Designing a nanobody against a cadherin domain of human protocadherin-15

This site on a cadherin domain of human protocadherin-15 poses a mixed chemical problem. A helix bearing hydrophobic side chains lies beside strands and loops rich in polar groups. Covering hydrophobic surface generally helps binding, but covering a polar group costs it its hydrogen bonds to water.

Target sequence: QEEYRPPPVSELATKGTMVGVISAAAINQSIVYSIVSGNEEDTFGINNITGVIYVNGPLDYETRTSYVLRVQADSLEVVLANLRVPSKSNTAKVYIEIQDENNHPPVF

Starting nanobody: QVQLQESGGGLEQPGGSLRLSCATSGVTLDDSITGWYRQAPGKQRELVATFWSDGRTNYADFVEGRFTISRDNAKNTVYLQMNGLRPEDTAVYYCHALDLRYESSDFDVYWGQGTQVTVSS

Co-folded model of the target and the binder:
């Protein structure tokens, strides 16, 4: 699965709030997940063994309304040997939209 | 600083048992993927057993139910119980830890010095 589009994430979501889950189910191997791009401020995290993506930093709709994360799945053996190489077959995009909670003062 | 120290290797007869220990420091076992590799002379390292941070365990096919990986979080120690030993199990056994505390982009992998297991032919 090359693309994931979880439901929008509230800008009021706290650290630890689940965003979505990715899975590399095609391989009968122990898999380690990582976020390899699109996450320069560490706004999101990923549970490296479950593939659960979660909020890890502050969200503000007025600052940024969307993120595109590139996530990578590697076999445990590849990670332990320090041989990870991104490819189309072991990466996917996660499109995250931030939900406006209308929490700003009125402006005339 | 993460450190790993193996112990428990030695000489055994075919069919015998050994228990390997890997004392860890500088990492919490709940925050890491830990396990055992082995390397026989002239061969590549091969993964033996893995203990995932969520409690799942995996074994190489050649283990054939003879080895059991476990951990004691209070002692920060990972074990490999080796039963039904065979001459082909002769190798240096290495403990490893993959540190998951770094959130999403980098992995730090640590290795012990190894402990020799020799099974007489």

All effects on binding described here, like the structures behind them, are computed predictions and not laboratory measurements. Residues are numbered sequentially along each chain, without an antibody numbering scheme. Mutations are always in the binder, whose variable loops are CDR1, CDR2 and CDR3, and each variant is compared with the running best.

Problem 1. What does E103S, in CDR3, do to the starting design?

Solution. Predicted binding is stronger, and the variant becomes the running best. Binder E103 only grazes target N56, and serine only grazes target N48, so contacts explain little. Removing a negative charge near target D42 may help.

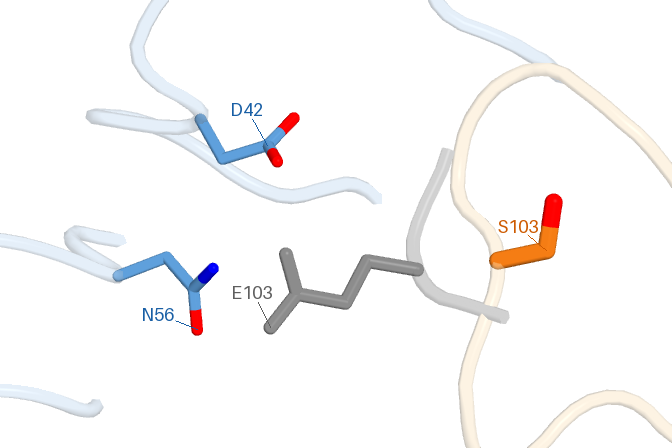
E103S beside target D42 and N56, with the old side chain gray, the new one orange and target residues blue. Dashes in these pictures mark polar contacts in a single prediction; the description keeps to bonds found in a majority of the models.

Problem 2. How does W52L in CDR2 fare together with L98I, L100Q and D106G in CDR3?

Solution. Predicted binding is greatly reduced, and none is kept. Beforehand, binder W52 rests against target S30, V32, I49 and L76, L98 against target V79, and L100 against target N48, while D106 forms a salt bridge with target R84. The variant cannot be placed reliably. Losing the salt bridge is a plausible cause, but no mutation is isolated.

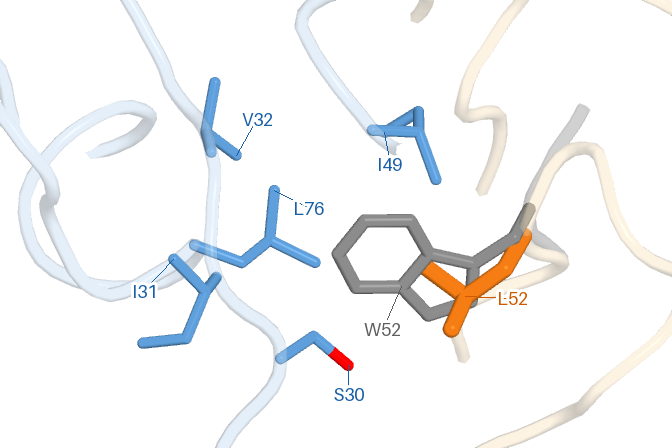
W52L with target S30, V32, I49 and L76.

Problem 3. What follows from F107Q in CDR3?

Solution. The mutation is computed to be highly unfavorable, so F107 stays. Its ring lies against target V32, S34, N48, V79 and R84, spanning strand, loops and helix. With glutamine, no dependable binding arrangement emerges, suggesting that a flexible amide cannot replace this broad hydrophobic anchor.

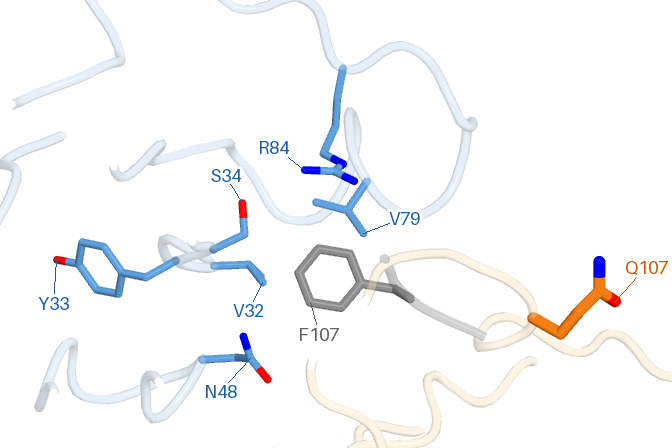
F107Q laid onto the earlier design's pose, with target V32, S34, N48, V79 and R84.

Problem 4. What happens when CDR3 receives H96W, L100Q, Y102E and S104G?

Solution. The modelled interface improves, and all four carry forward. Binder W96 reaches target L76 as well as L80, which histidine already covered. Q100 keeps leucine's contact with target N48 and adds a hydrogen bond to the target I46 backbone. E102 brushes target D42 and N56, where tyrosine had no lasting contact, and G104 retains the backbone bond to target I35.

Nearby, binder S103 gains hydrogen bonds to target D42 and I46, while binder I33 leaves target L76. Fuller helix coverage and new polar bonds may both contribute.

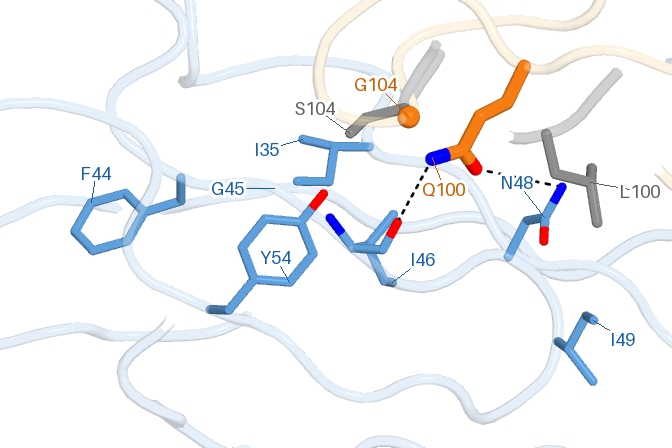
S104G and L100Q with target I35, I46, N48 and Y54.

Problem 5. How does W52F in CDR2 compare?

Solution. Predicted binding is essentially unchanged, and the running best keeps W52. Phenylalanine holds target S30 and L76 but gives up V32 and I49, and binder V109 loses target L80. Tryptophan's wider reach apparently brings little net benefit.

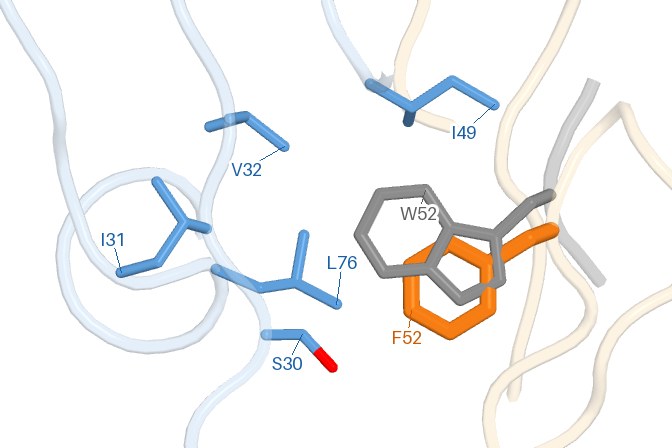
W52F with target S30, V32, I49 and L76.

Problem 6. What about W52I at the same position?

Solution. This variant is predicted to bind more tightly and becomes the running best. Isoleucine merely skims target S30 and I49, but CDR3 rearranges. Binder Q100 gains a hydrogen bond to target Y54, S103 trades target D42 for a backbone bond to N56, and L98 shifts from target V79 to V32. Removing the bulky ring may let that loop settle better.

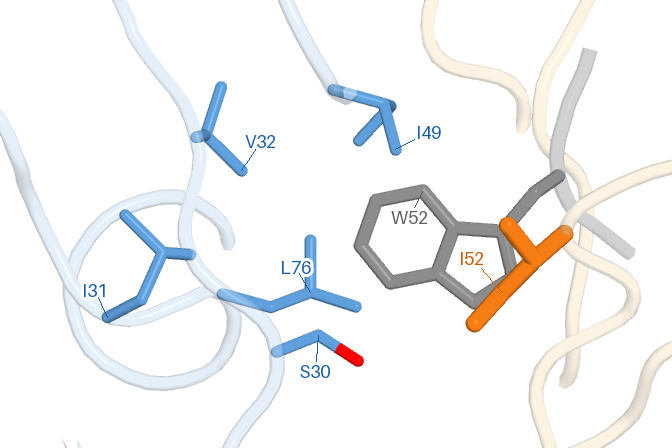
W52I with target S30, V32, I49 and L76.

Problem 7. What is the effect of Q100L, E102I, S103A and S105H, all in CDR3?

Solution. The modelled interface deteriorates sharply, and the set is dropped. In the running best, binder S105 now pairs backbones with target I35 and bonds to N39, while G104 pairs with target I46. These bonds vanish, as do those from Q100 to target I46 and Y54 and from S103 to target N56. L100 still meets target N48, but the other new residues make only glancing contact. The lost polar network probably explains the result, though blame cannot be divided.

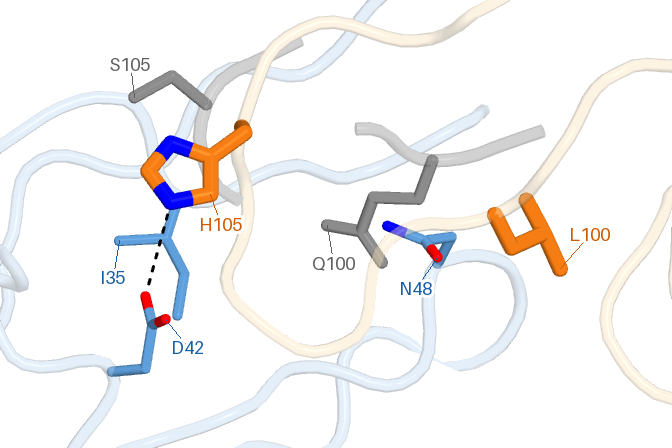
S105H and Q100L with target I35, D42 and N48, the old binder laid onto the new pose.

Problem 8. How does S105Y fare alone in CDR3?

Solution. Predicted binding is much weaker, so serine remains. Tyrosine lies against target I35, V36 and N39 and bonds to the N39 backbone, but serine's backbone pairing with I35 is gone. Binder N58 also loses its hydrogen bond to target S30. The added packing seems a poor exchange for close backbone contact.

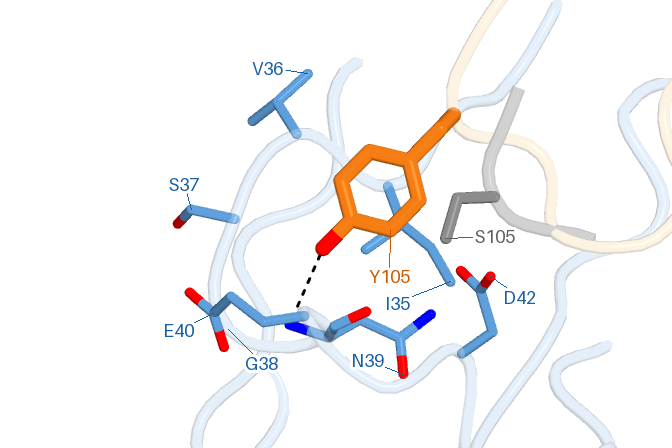
S105Y with target I35, V36 and N39.

Problem 9. What do L98V and D99E do together in CDR3?

Solution. The pair is computed to be favorable and joins the running best. Binder L98 sat against target V32, whereas valine lightly touches target V32, L76, V79 and L80. Neither acid at position 99 makes lasting target contact. Binder F107 gains contact with target S34, perhaps because a smaller neighbor gives it room, but the contacts offer no firm explanation.

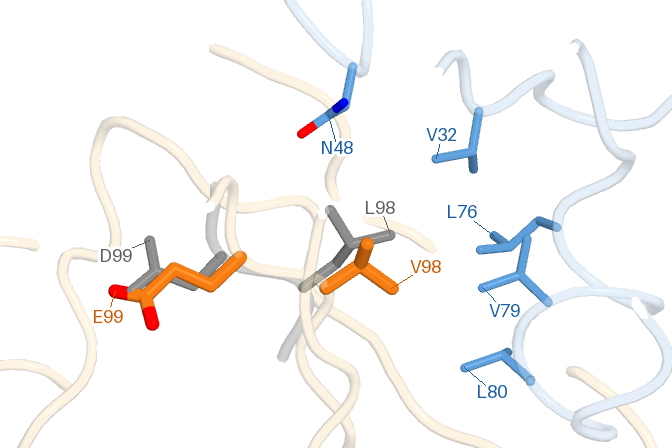
L98V and D99E with target V32, L76, V79 and L80.

Problem 10. What results from Q100V in CDR3?

Solution. Predicted binding is sharply reduced, and Q100 stays. Valine still touches target N48, but its side chain cannot hydrogen-bond to target I46 or Y54. The loop also slips: binder S103 replaces G104 opposite target I46, and S105 loses its pairing with target I35. A new salt bridge from binder E102 to target K15 apparently cannot compensate.

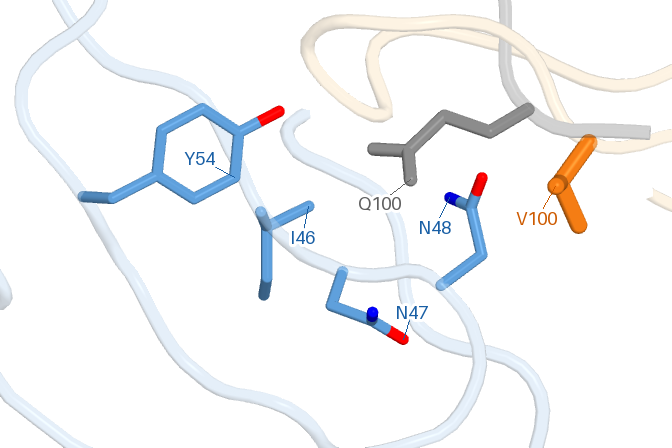
Q100V with target I46, N48 and Y54.

Problem 11. What happens when G104S restores the starting residue at this CDR3 position?

Solution. The variant is predicted to bind far more weakly, so glycine is retained. The contacts do not explain this, since serine keeps the backbone bond to target I46 and adds a bond to target Y54. The remodelled loop may need a backbone shape that glycine adopts more easily.

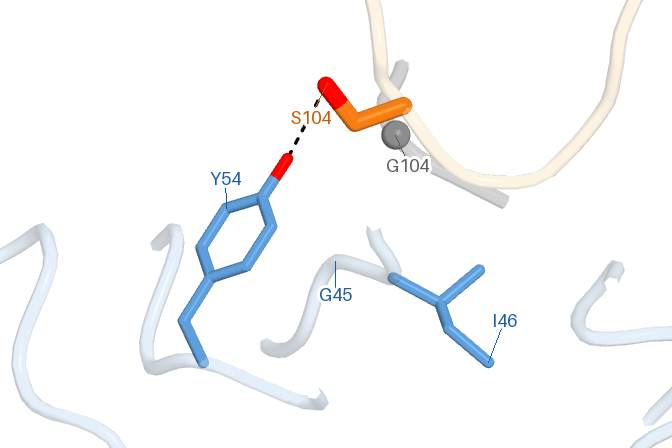
G104S with target G45, I46 and Y54.

Problem 12. How does N58I in CDR2 compare?

Solution. Predicted binding is about the same, and the mutation is not adopted. Asparagine's hydrogen bond to target S30 gives way to a faint touch from isoleucine. That bond seems to be worth little, perhaps because water can replace it.

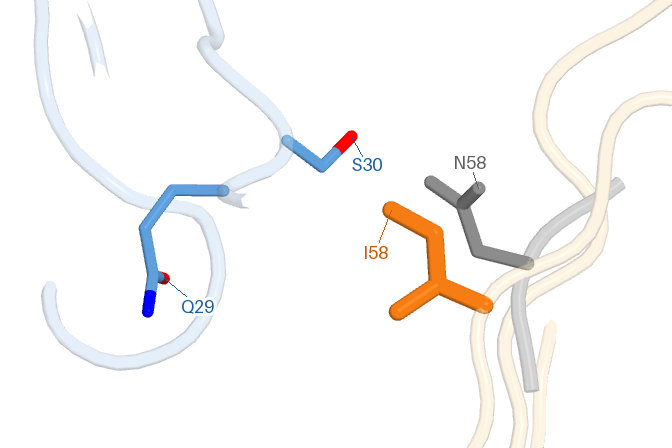
N58I with target Q29 and S30.

Problem 13. What does S105K do in CDR3?

Solution. It is computed to be strongly unfavorable and is discarded. Lysine forms a salt bridge with target D42 but forfeits serine's bonds to target I35 and N39. Binder Q100 loses its bonds to target I46 and Y54, and the loop makes alternative ones to target I46 and N48. As with tyrosine, a large side chain appears to disturb the loop's fit.

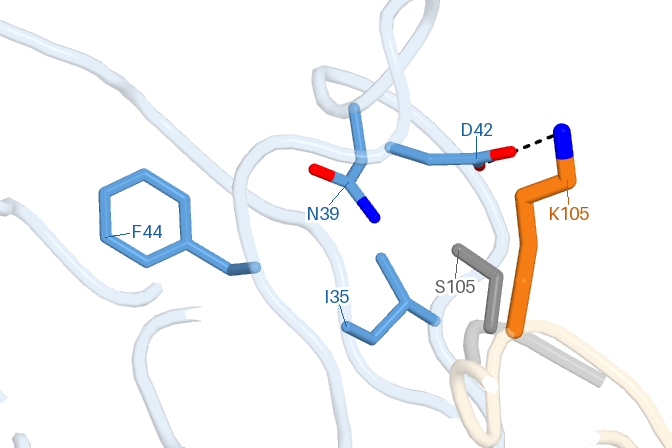
S105K with target I35, N39 and D42.

Problem 14. What comes of I52L in CDR2?

Solution. Predicted binding is improved, giving a new running best. Leucine settles against target I49, which isoleucine only skimmed, and binder D54 joins it there. Binder Q100 exchanges its bond to target Y54 for bonds to the backbone and side chain of target N48, which binder F107 leaves. Branching farther from the backbone may suit this spot, and it suggests that leucine was not itself the trouble in variant 2.

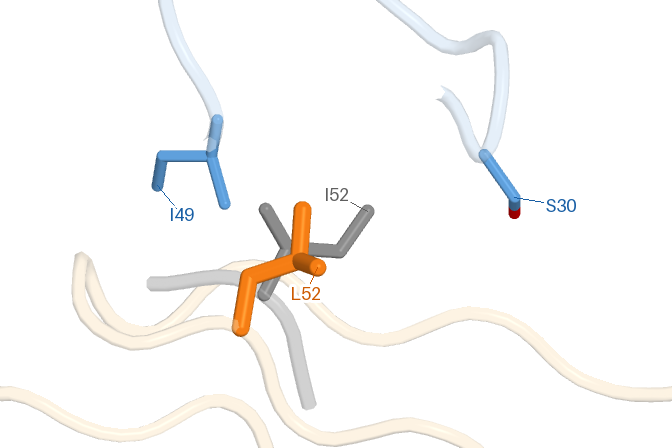
I52L with target S30 and I49.

Problem 15. How do I33F in CDR1, L52V and D54E in CDR2, and F107R in CDR3 fare together?

Solution. The modelled interface deteriorates greatly, and none is kept. Binder F33 extends isoleucine's contacts with target V32 and I49 to S30, N48 and L76. However, V52 loosens its hold on target I49, and E54 and R107 find no stable target partner. Losing the F107 ring is a likely cause, given F107Q, but is not isolated here.

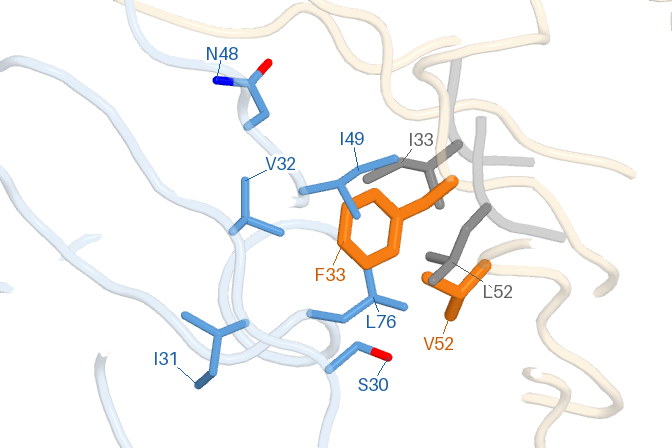
I33F and L52V with target S30, V32, N48, I49 and L76.

Problem 16. What is the effect of Q100Y in CDR3?

Solution. Predicted binding is far weaker, and glutamine stays. Tyrosine lies against target N48 without glutamine's hydrogen bonds to I46 and N48. Binder S103, G104 and S105 also lose their backbone bonds to target N56, I46 and I35, respectively, suggesting that the amide helps position the whole loop.

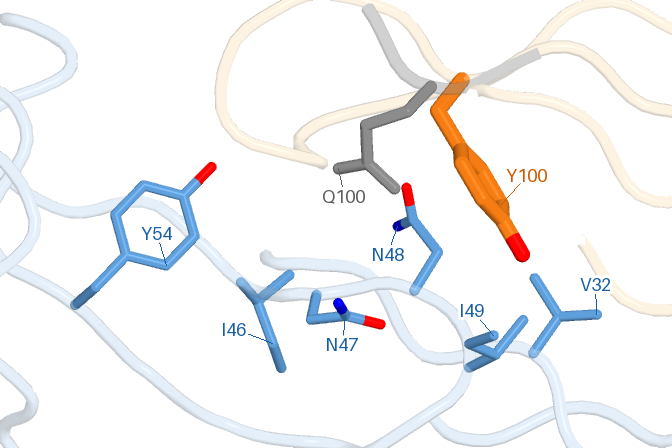
Q100Y with target I46, N48 and Y54.

The overall best is variant 14, which carries W52L, H96W, L98V, D99E, L100Q, Y102E, E103S and S104G. Its interface is modelled with confidence, and it is predicted to bind far more tightly than the starting nanobody.

Final sequence: QVQLQESGGGLEQPGGSLRLSCATSGVTLDDSITGWYRQAPGKQRELVATFLSDGRTNYADFVEGRFTISRDNAKNTVYLQMNGLRPEDTAVYYCWAVEQRESGSDFDVYWGQGTQVTVSS

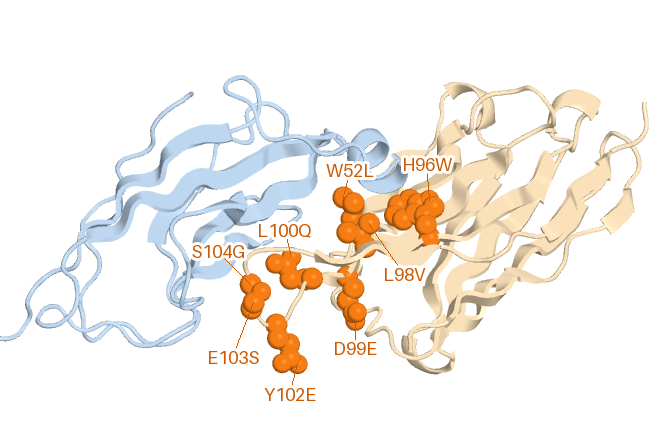
The whole final complex, with the target pale blue, the binder pale orange and side chains that differ from the start as orange spheres.

The predictions favor a binder whose CDR3 combines hydrophobic anchoring with close backbone pairing. An aromatic F107 spans target V32, S34, V79 and R84, beside an acidic D106 paired with target R84. Binder W96 covers target L76 and L80 on the helix, although neither it nor D106 is tested alone. In CDR2, leucine at position 52, against target I49, is preferred to isoleucine or an aromatic ring.

On the polar side, the predictions favor glutamine at binder position 100, bonding to target I46 and N48, and small residues at 103 to 105: serine, glycine and serine, whose backbones meet target N56, I46 and I35. They disfavor a polar or charged replacement for F107, loss of the Q100 amide, and added bulk at 104 or 105, even when the new side chain offers extra packing, a hydrogen bond or a salt bridge.